Biochemist: The target is an SCP2 domain-containing protein from unclassified Euryarchaeota.

Target sequence: MVEEVFREMIVKFNQKAAEDPKLAKELAGVRRVVEIDVTDGESFNFVLDNARVGELLKGKVERPDILVIGSRDTFLQMKSGELRPMKALALKKIQVKATLEDMLRLRKFF

Starting nanobody, numbered sequentially along the chain: QVQLVETGGGLVQAGGSLRLSCAASGSTFVIFLMGWFRQAPGKEREFVATIFLYFPDAYYADSVKGRFTISRDNGKNMVYLQMHSLKPEDTAIYYCAADFVNKDYYVFDTFYWGQGTQVTVSS

Structure prediction before any mutation:
Amino acid sequence: MVEEVFREMIVKFNQKAAEDPKLAKELAGVRRVVEIDVTDGESFNFVLDNARVGELLKGKVERPDILVIGSRDTFLQMKSGELRPMKALALKKIQVKATLEDMLRLRKFF
Amino acid sequence: QVQLVETGGGLVQAGGSLRLSCAASGSTFVIFLMGWFRQAPGKEREFVATIFLYFPDAYYADSVKGRFTISRDNGKNMVYLQMHSLKPEDTAIYYCAADFVNKDYYVFDTFYWGQGTQVTVSS
Repeated sequence: MVEEVFREMIVKFNQKAAEDPKLAKELAGVRRVVEIDVTDGESFNFVLDNARVGELLKGKVERPDILVIGSRDTFLQMKSGELRPMKALALKKIQVKATLEDMLRLRKFF
Repeated sequence: QVQLVETGGGLVQAGGSLRLSCAASGSTFVIFLMGWFRQAPGKEREFVATIFLYFPDAYYADSVKGRFTISRDNGKNMVYLQMHSLKPEDTAIYYCAADFVNKDYYVFDTFYWGQGTQVTVSS
């Protein structure tokens, strides 16, 4: 299930942020609403706030700060390690709509 | 308005080399990803190589890996494709592609395309 992929990603991110002071410092005071659109499935959203990601919710949001779009198979391939996130982006298997600043920040985590 | 201009195509014998260049120009924009695609007669356009301008990552199609090298010059908004060990099946129109940061806040929305440059590899 692709939903479980996103929940596991959130758990891993929160663990990494709790263990890495540089990551926590970079994201101190940063708040972002993130939406993930699964093209052949549901949409999901969550909030990154002060280096911590909250609960994964179903549905779209009106004005996400970061929007990630991809197919179920693409997200599953990324979870399995078959497809690396940067390669998925470079080959347009995922689309990301975000500011340049946020893209540069996100790159540091993948 | 953004323009991509390819140069460096031509006719070359099998086993030969060519270097393609792509210049990006236009009004205020930031280029995040550039790459090369190609289209042979009667076939769909296919991925050749991409490179990020802000990260060291570059990616290649399996068919060109080890023979082609993509590189960039960020100061000139240029990307290059160095092609070695060319084969007749490399014959195609080669298109430069770029993915721009929209000044509103979007990245990697869609590719802009150049007009293409012909590469012909004879045996």

Structural biologist: All structures and outcomes here are a model's predictions, so real binding may differ.

Biochemist: The first step edits the nanobody with Y54N+F111I. What happens?

Structural biologist: It is less likely to bind, by the model. Y54 in CDR2 rests against target L100 and L104, and F111 in CDR3 against target K92. Smaller side chains may cover these poorly, but the variant has no reliable pose to show it.

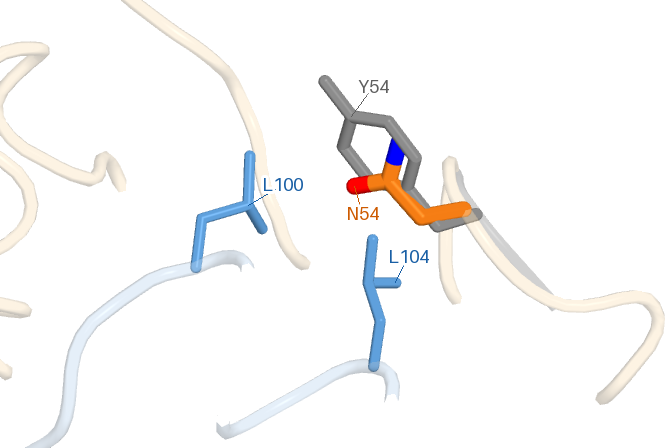
Y54N beside target L100 and L104, with the old side chain gray, the new one orange and target residues blue. Dashes in these pictures mark polar contacts in a single prediction; some don't hold up in repeat predictions, and the text doesn't count them.

Biochemist: Back on the starting design, what about F52Y+D99I+F108D?

Structural biologist: The model makes binding far less likely. F52 sits on target M86, L89 and A90, F108 also meets L89, and D99 forms a salt bridge with target K92. The new contacts are uncertain, but the edits bring polar groups to a greasy patch and remove the lysine's charge partner.

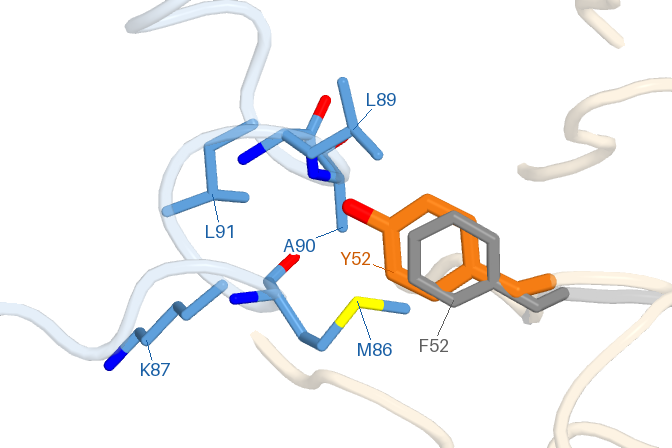
F52Y overlaid on the earlier pose, near target M86, L89 and A90.

Biochemist: And F32L+F55E+F111V?

Structural biologist: Far less likely to bind, the model says. Three rings go: F32 from target L100 and M103, F55 from target M86, L104 and R107, and F111 from target K92. Glutamate could pair with the arginine but probably suits its nonpolar neighbours badly. No dependable pose emerges.

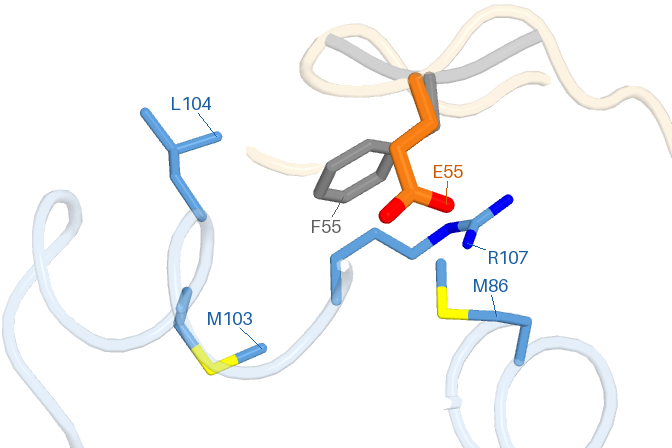
F55E overlaid on the earlier pose, near target M86, L104 and R107.

Biochemist: What does D99I+Y106R+V107Y do in CDR3?

Structural biologist: It lowers the modelled chance of binding. Isoleucine cannot keep the salt bridge to target K92, and arginine puts a positive charge where Y106 lies against target K97. Tyrosine adds bulk where V107 meets target M103. With the placement unsure, I can't separate these effects.

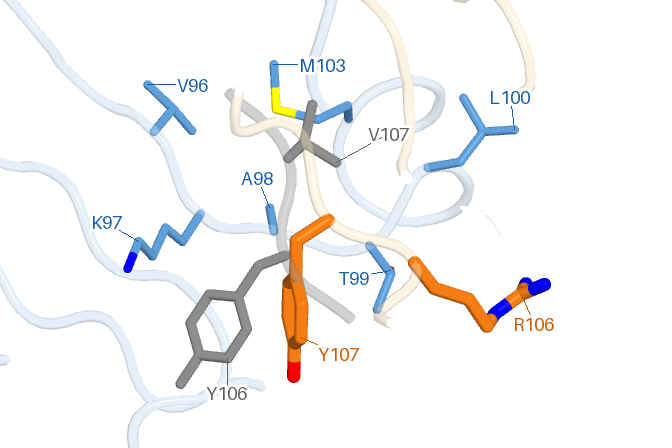
Y106R+V107Y with target K97, A98 and M103.

Biochemist: How does F32Y+F52I+F108L fare?

Structural biologist: Binding becomes much less likely in the model. The rings of F52 and F108 both leave target L89, while binder position 32 gains a hydroxyl near target M103. Greasiness alone may not replace a flat ring, though the new geometry is unresolved.

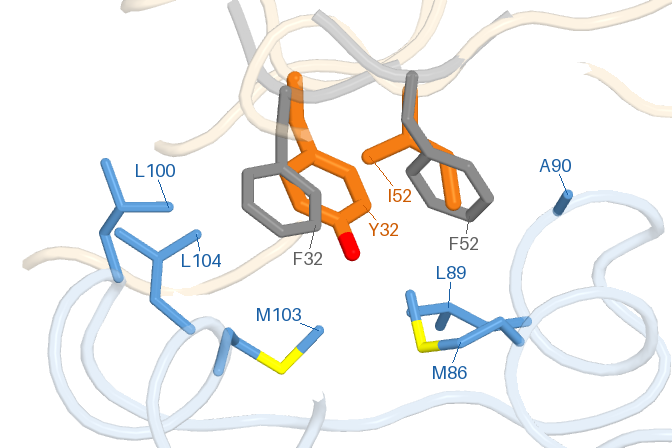
F32Y+F52I with target M86, L89, L100 and M103.

Biochemist: What about F52M+F55I?

Structural biologist: By the model, it is far less likely to bind. Both phenylalanines touch target M86, and together they span two helical stretches. The replacements are hydrophobic too, yet give no trustworthy pose, which suggests that shape matters here.

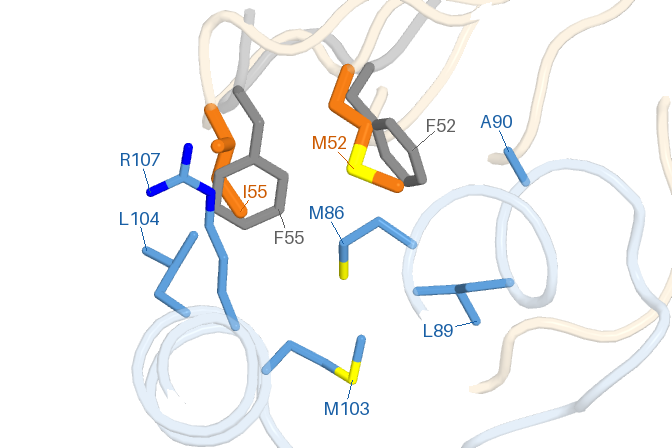
F52M+F55I with target M86, L89, L104 and R107.

Biochemist: And F52V+P56D?

Structural biologist: The prediction is that it's less likely to bind. P56 only grazes target R107, and I can't tell whether aspartate pairs there, as the pose is uncertain. Valine is probably too short to cover target M86, L89 and A90 as F52 does.

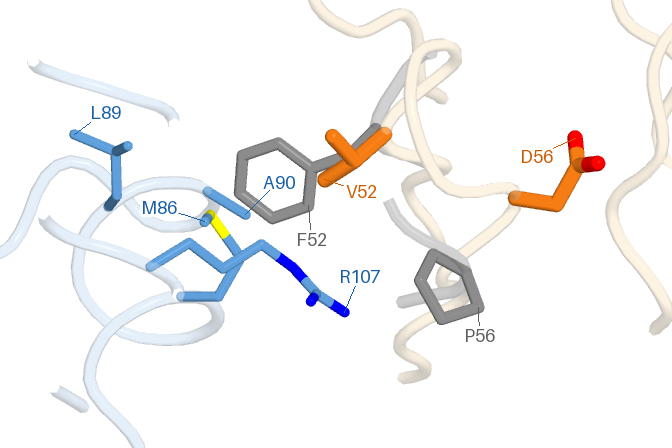
F52V+P56D with target M86, L89, A90 and R107.

Biochemist: What comes of Y106F+V107I?

Structural biologist: It is about as likely to bind, by the model, so the starting design remains the current lead. F106 still leans on target K97 and I107 on target M103. The backbone hydrogen bond from position 107 to target A98 disappears, as does Y54's contact with target L104, with no evident net cost.

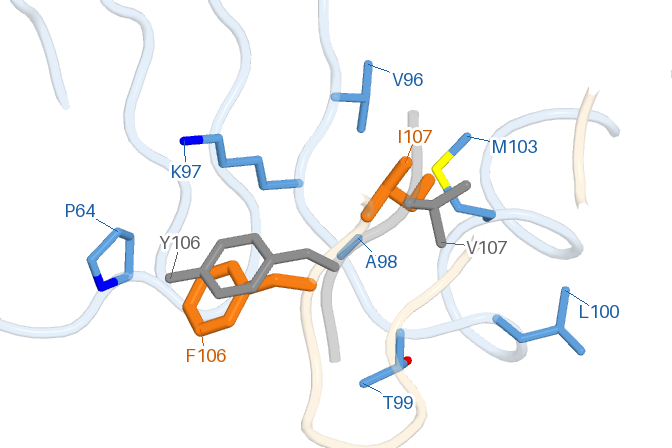
Y106F+V107I with target K97, A98 and M103.

Biochemist: Next is Y105P+V107Y+F108Q. How does it compare?

Structural biologist: The model finds it far more likely to bind, and it becomes the current lead. Y105's packing and backbone hydrogen bond with target T99 give way to P105 brushing target L67. Position 107 trades target A98 and M103 for a backbone hydrogen bond to target K97, and Q108 leaves target L89 without finding a stable partner.

Elsewhere, binder V101 gains target M103, binder K103 meets target A98, and D109 forms a salt bridge with target K92, although Y54 loses target L104. Proline restricts the backbone, so the loop may settle differently, but no single edit can take the credit.

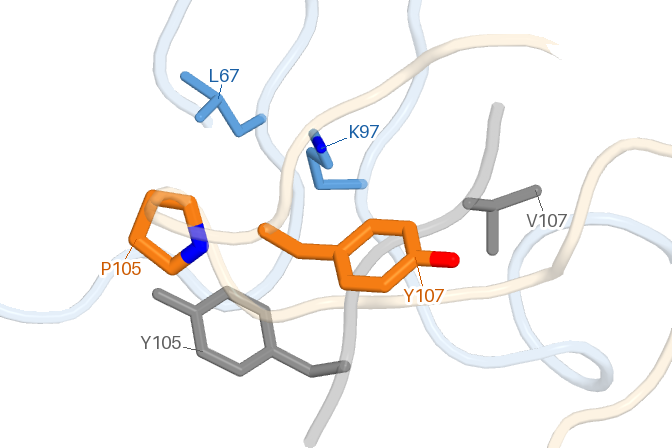
Y105P+V107Y near target L67 and K97, with the earlier binder overlaid on the variant's pose.

Biochemist: With those edits carried forward, what does F52I+F55P+F111V do?

Structural biologist: The predicted likelihood of binding drops sharply. In the current lead, F55 covers target M86, M103, L104 and R107, beside F52, while F111 lies on target K92. Removing all three rings probably strips much of the packing, and the model cannot place the variant reliably.

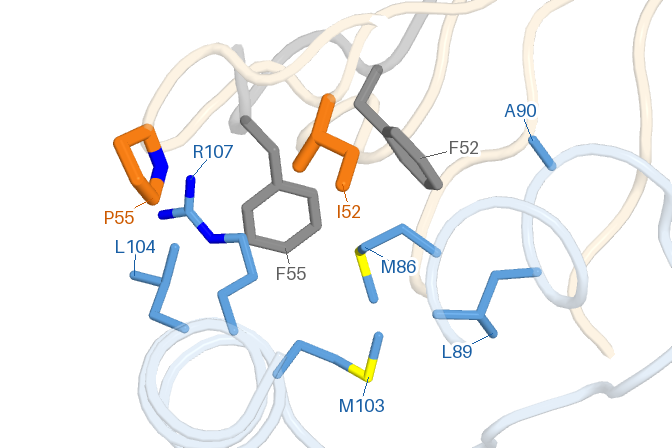
F52I+F55P with target M86, L89, M103 and R107.

Biochemist: And T50M+P105Y?

Structural biologist: Much less likely to bind, according to the model. M50 only skims target A90, as threonine does, and the restored Y105 hardly reaches target A98 and T99. The pose moves, and binder V101, K103 and Y107 lose their recently gained contacts. That fits a role for proline in shaping the loop, though methionine may contribute to the loss.

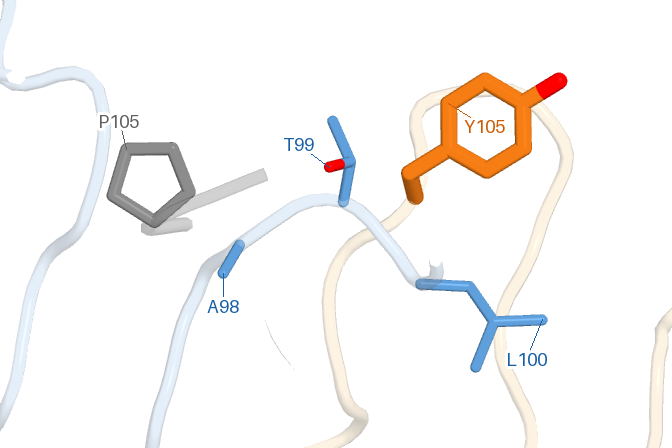
P105Y near target A98 and T99, with the earlier binder overlaid on the variant's pose.

Biochemist: What about F55N+N102D+F111P?

Structural biologist: The model rates binding far less likely. Asparagine is small and polar for F55's mostly greasy site, and proline removes the ring against target K92. N102 lightly touches target V96, K97 and A98, but without a credible pose, the effect of a charge there is unclear.

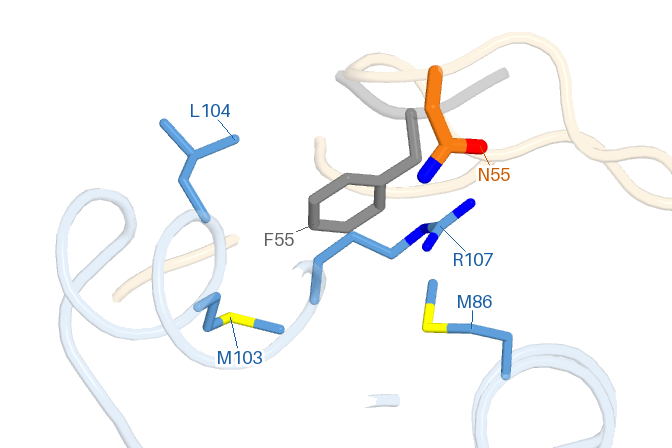
F55N overlaid on the earlier pose, near target M86, M103, L104 and R107.

Biochemist: How about F55N+D99I?

Structural biologist: This too is far less likely to bind in the model. It gives up both F55's ring packing and D99's salt bridge to target K92. Either loss could matter, and the new contacts are unresolved.

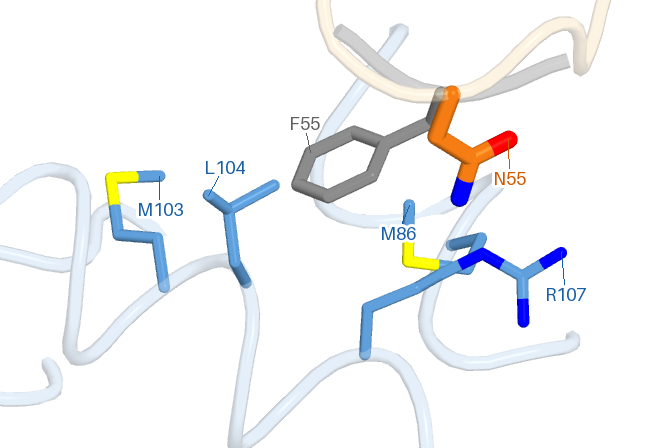
F55N placed on the earlier pose, among target M86, M103, L104 and R107.

Biochemist: What happens with F32I+F55I+Y59F?

Structural biologist: Predicted binding is much less likely. I55 keeps only target R107, losing M86, M103 and L104. F59 still rests on target M86, K87 and A90 but lacks the hydroxyl that bonds to K87's backbone. I32 swaps target L89 for L100, and binder K103 loses target A98. The uncovered patch at position 55 is a plausible cause, though it isn't isolated.

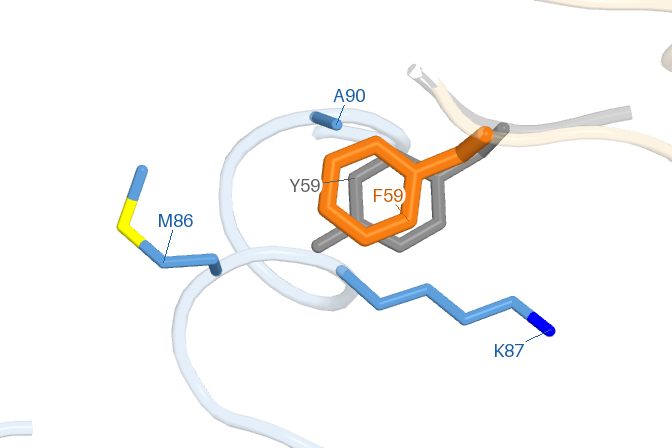
Y59F with target M86, K87 and A90.

Biochemist: And F32Y+Y107E?

Structural biologist: That is more likely to bind, by the model, and becomes the current lead. Y32 keeps the ring against target L89 and M103 and adds a hydrogen bond to target K92. E107 loses the bond to target K97 and has no lasting contact. N102 now nestles against target A98, and P105 against target I69 and Q95.

In exchange, binder K103 leaves target A98, and target K92 loses its salt bridge with D109 and its packing with D99, whose salt bridge remains. The new hydroxyl may help, but F32Y also appears in the unfavorable F32Y+F52I+F108L, so its company seems to matter.

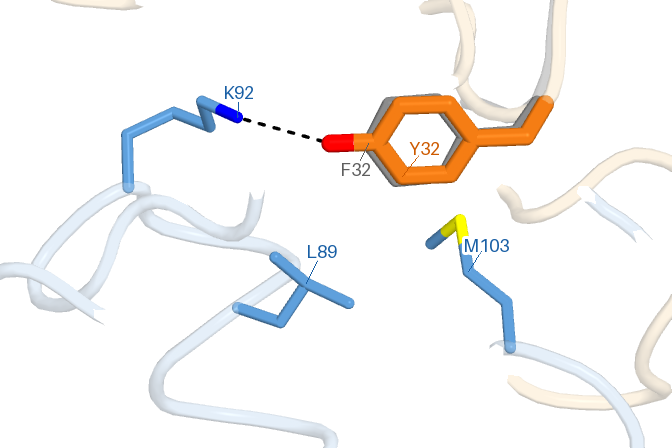
F32Y with target L89, K92 and M103.

Biochemist: From there, what does F55W+D99Y+D104E do?

Structural biologist: It leaves the design far less likely to bind, in the model's view. Tryptophan may be too bulky for F55's site, and tyrosine cannot form D99's salt bridge with target K92. D104 only brushes target K97. No pose is firm enough to tell these effects apart.

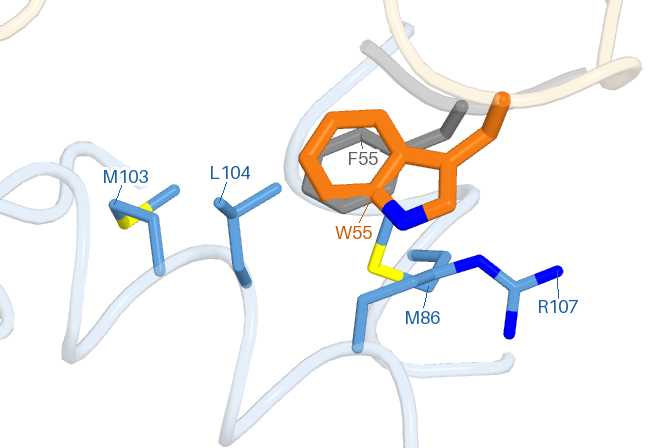
F55W with target M86, M103, L104 and R107.

Biochemist: Which design comes out best overall?

Structural biologist: The one carrying F32Y+Y105P+V107E+F108Q, which the model finds far more likely to bind than the start.

Its sequence is: QVQLVETGGGLVQAGGSLRLSCAASGSTFVIYLMGWFRQAPGKEREFVATIFLYFPDAYYADSVKGRFTISRDNGKNMVYLQMHSLKPEDTAIYYCAADFVNKDPYEQDTFYWGQGTQVTVSS

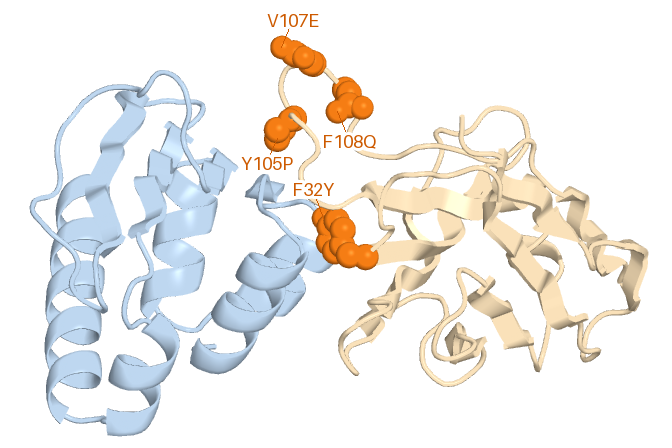
The whole final complex, with the target pale blue, the binder pale orange and side chains that differ from the start as orange spheres.

Biochemist: So what does this target want from a binder?

Structural biologist: The predictions favor aromatic cover for its helices: F52 on target M86, L89 and A90, and F55 on target M86, M103, L104 and R107, flanked by binder L33, F47, Y54, Y59 and V101. They also favor partners for its positive charges, with D57 at target R107, and D99 and Y32 at target K92, against which F111 also rests.

In CDR3, the preferred arrangement puts P105 on target I69 and Q95, and N102 backbone to backbone with target A98. Y106 lies on target L67 and I69 and hydrogen bonds to target D37. Binder positions 107 and 108 can be polar in that setting.

The predictions argue against replacing F52, F55, D99 or F111, even with hydrophobic residues. Every step that does so lowers the modelled chance of binding, though always alongside other edits.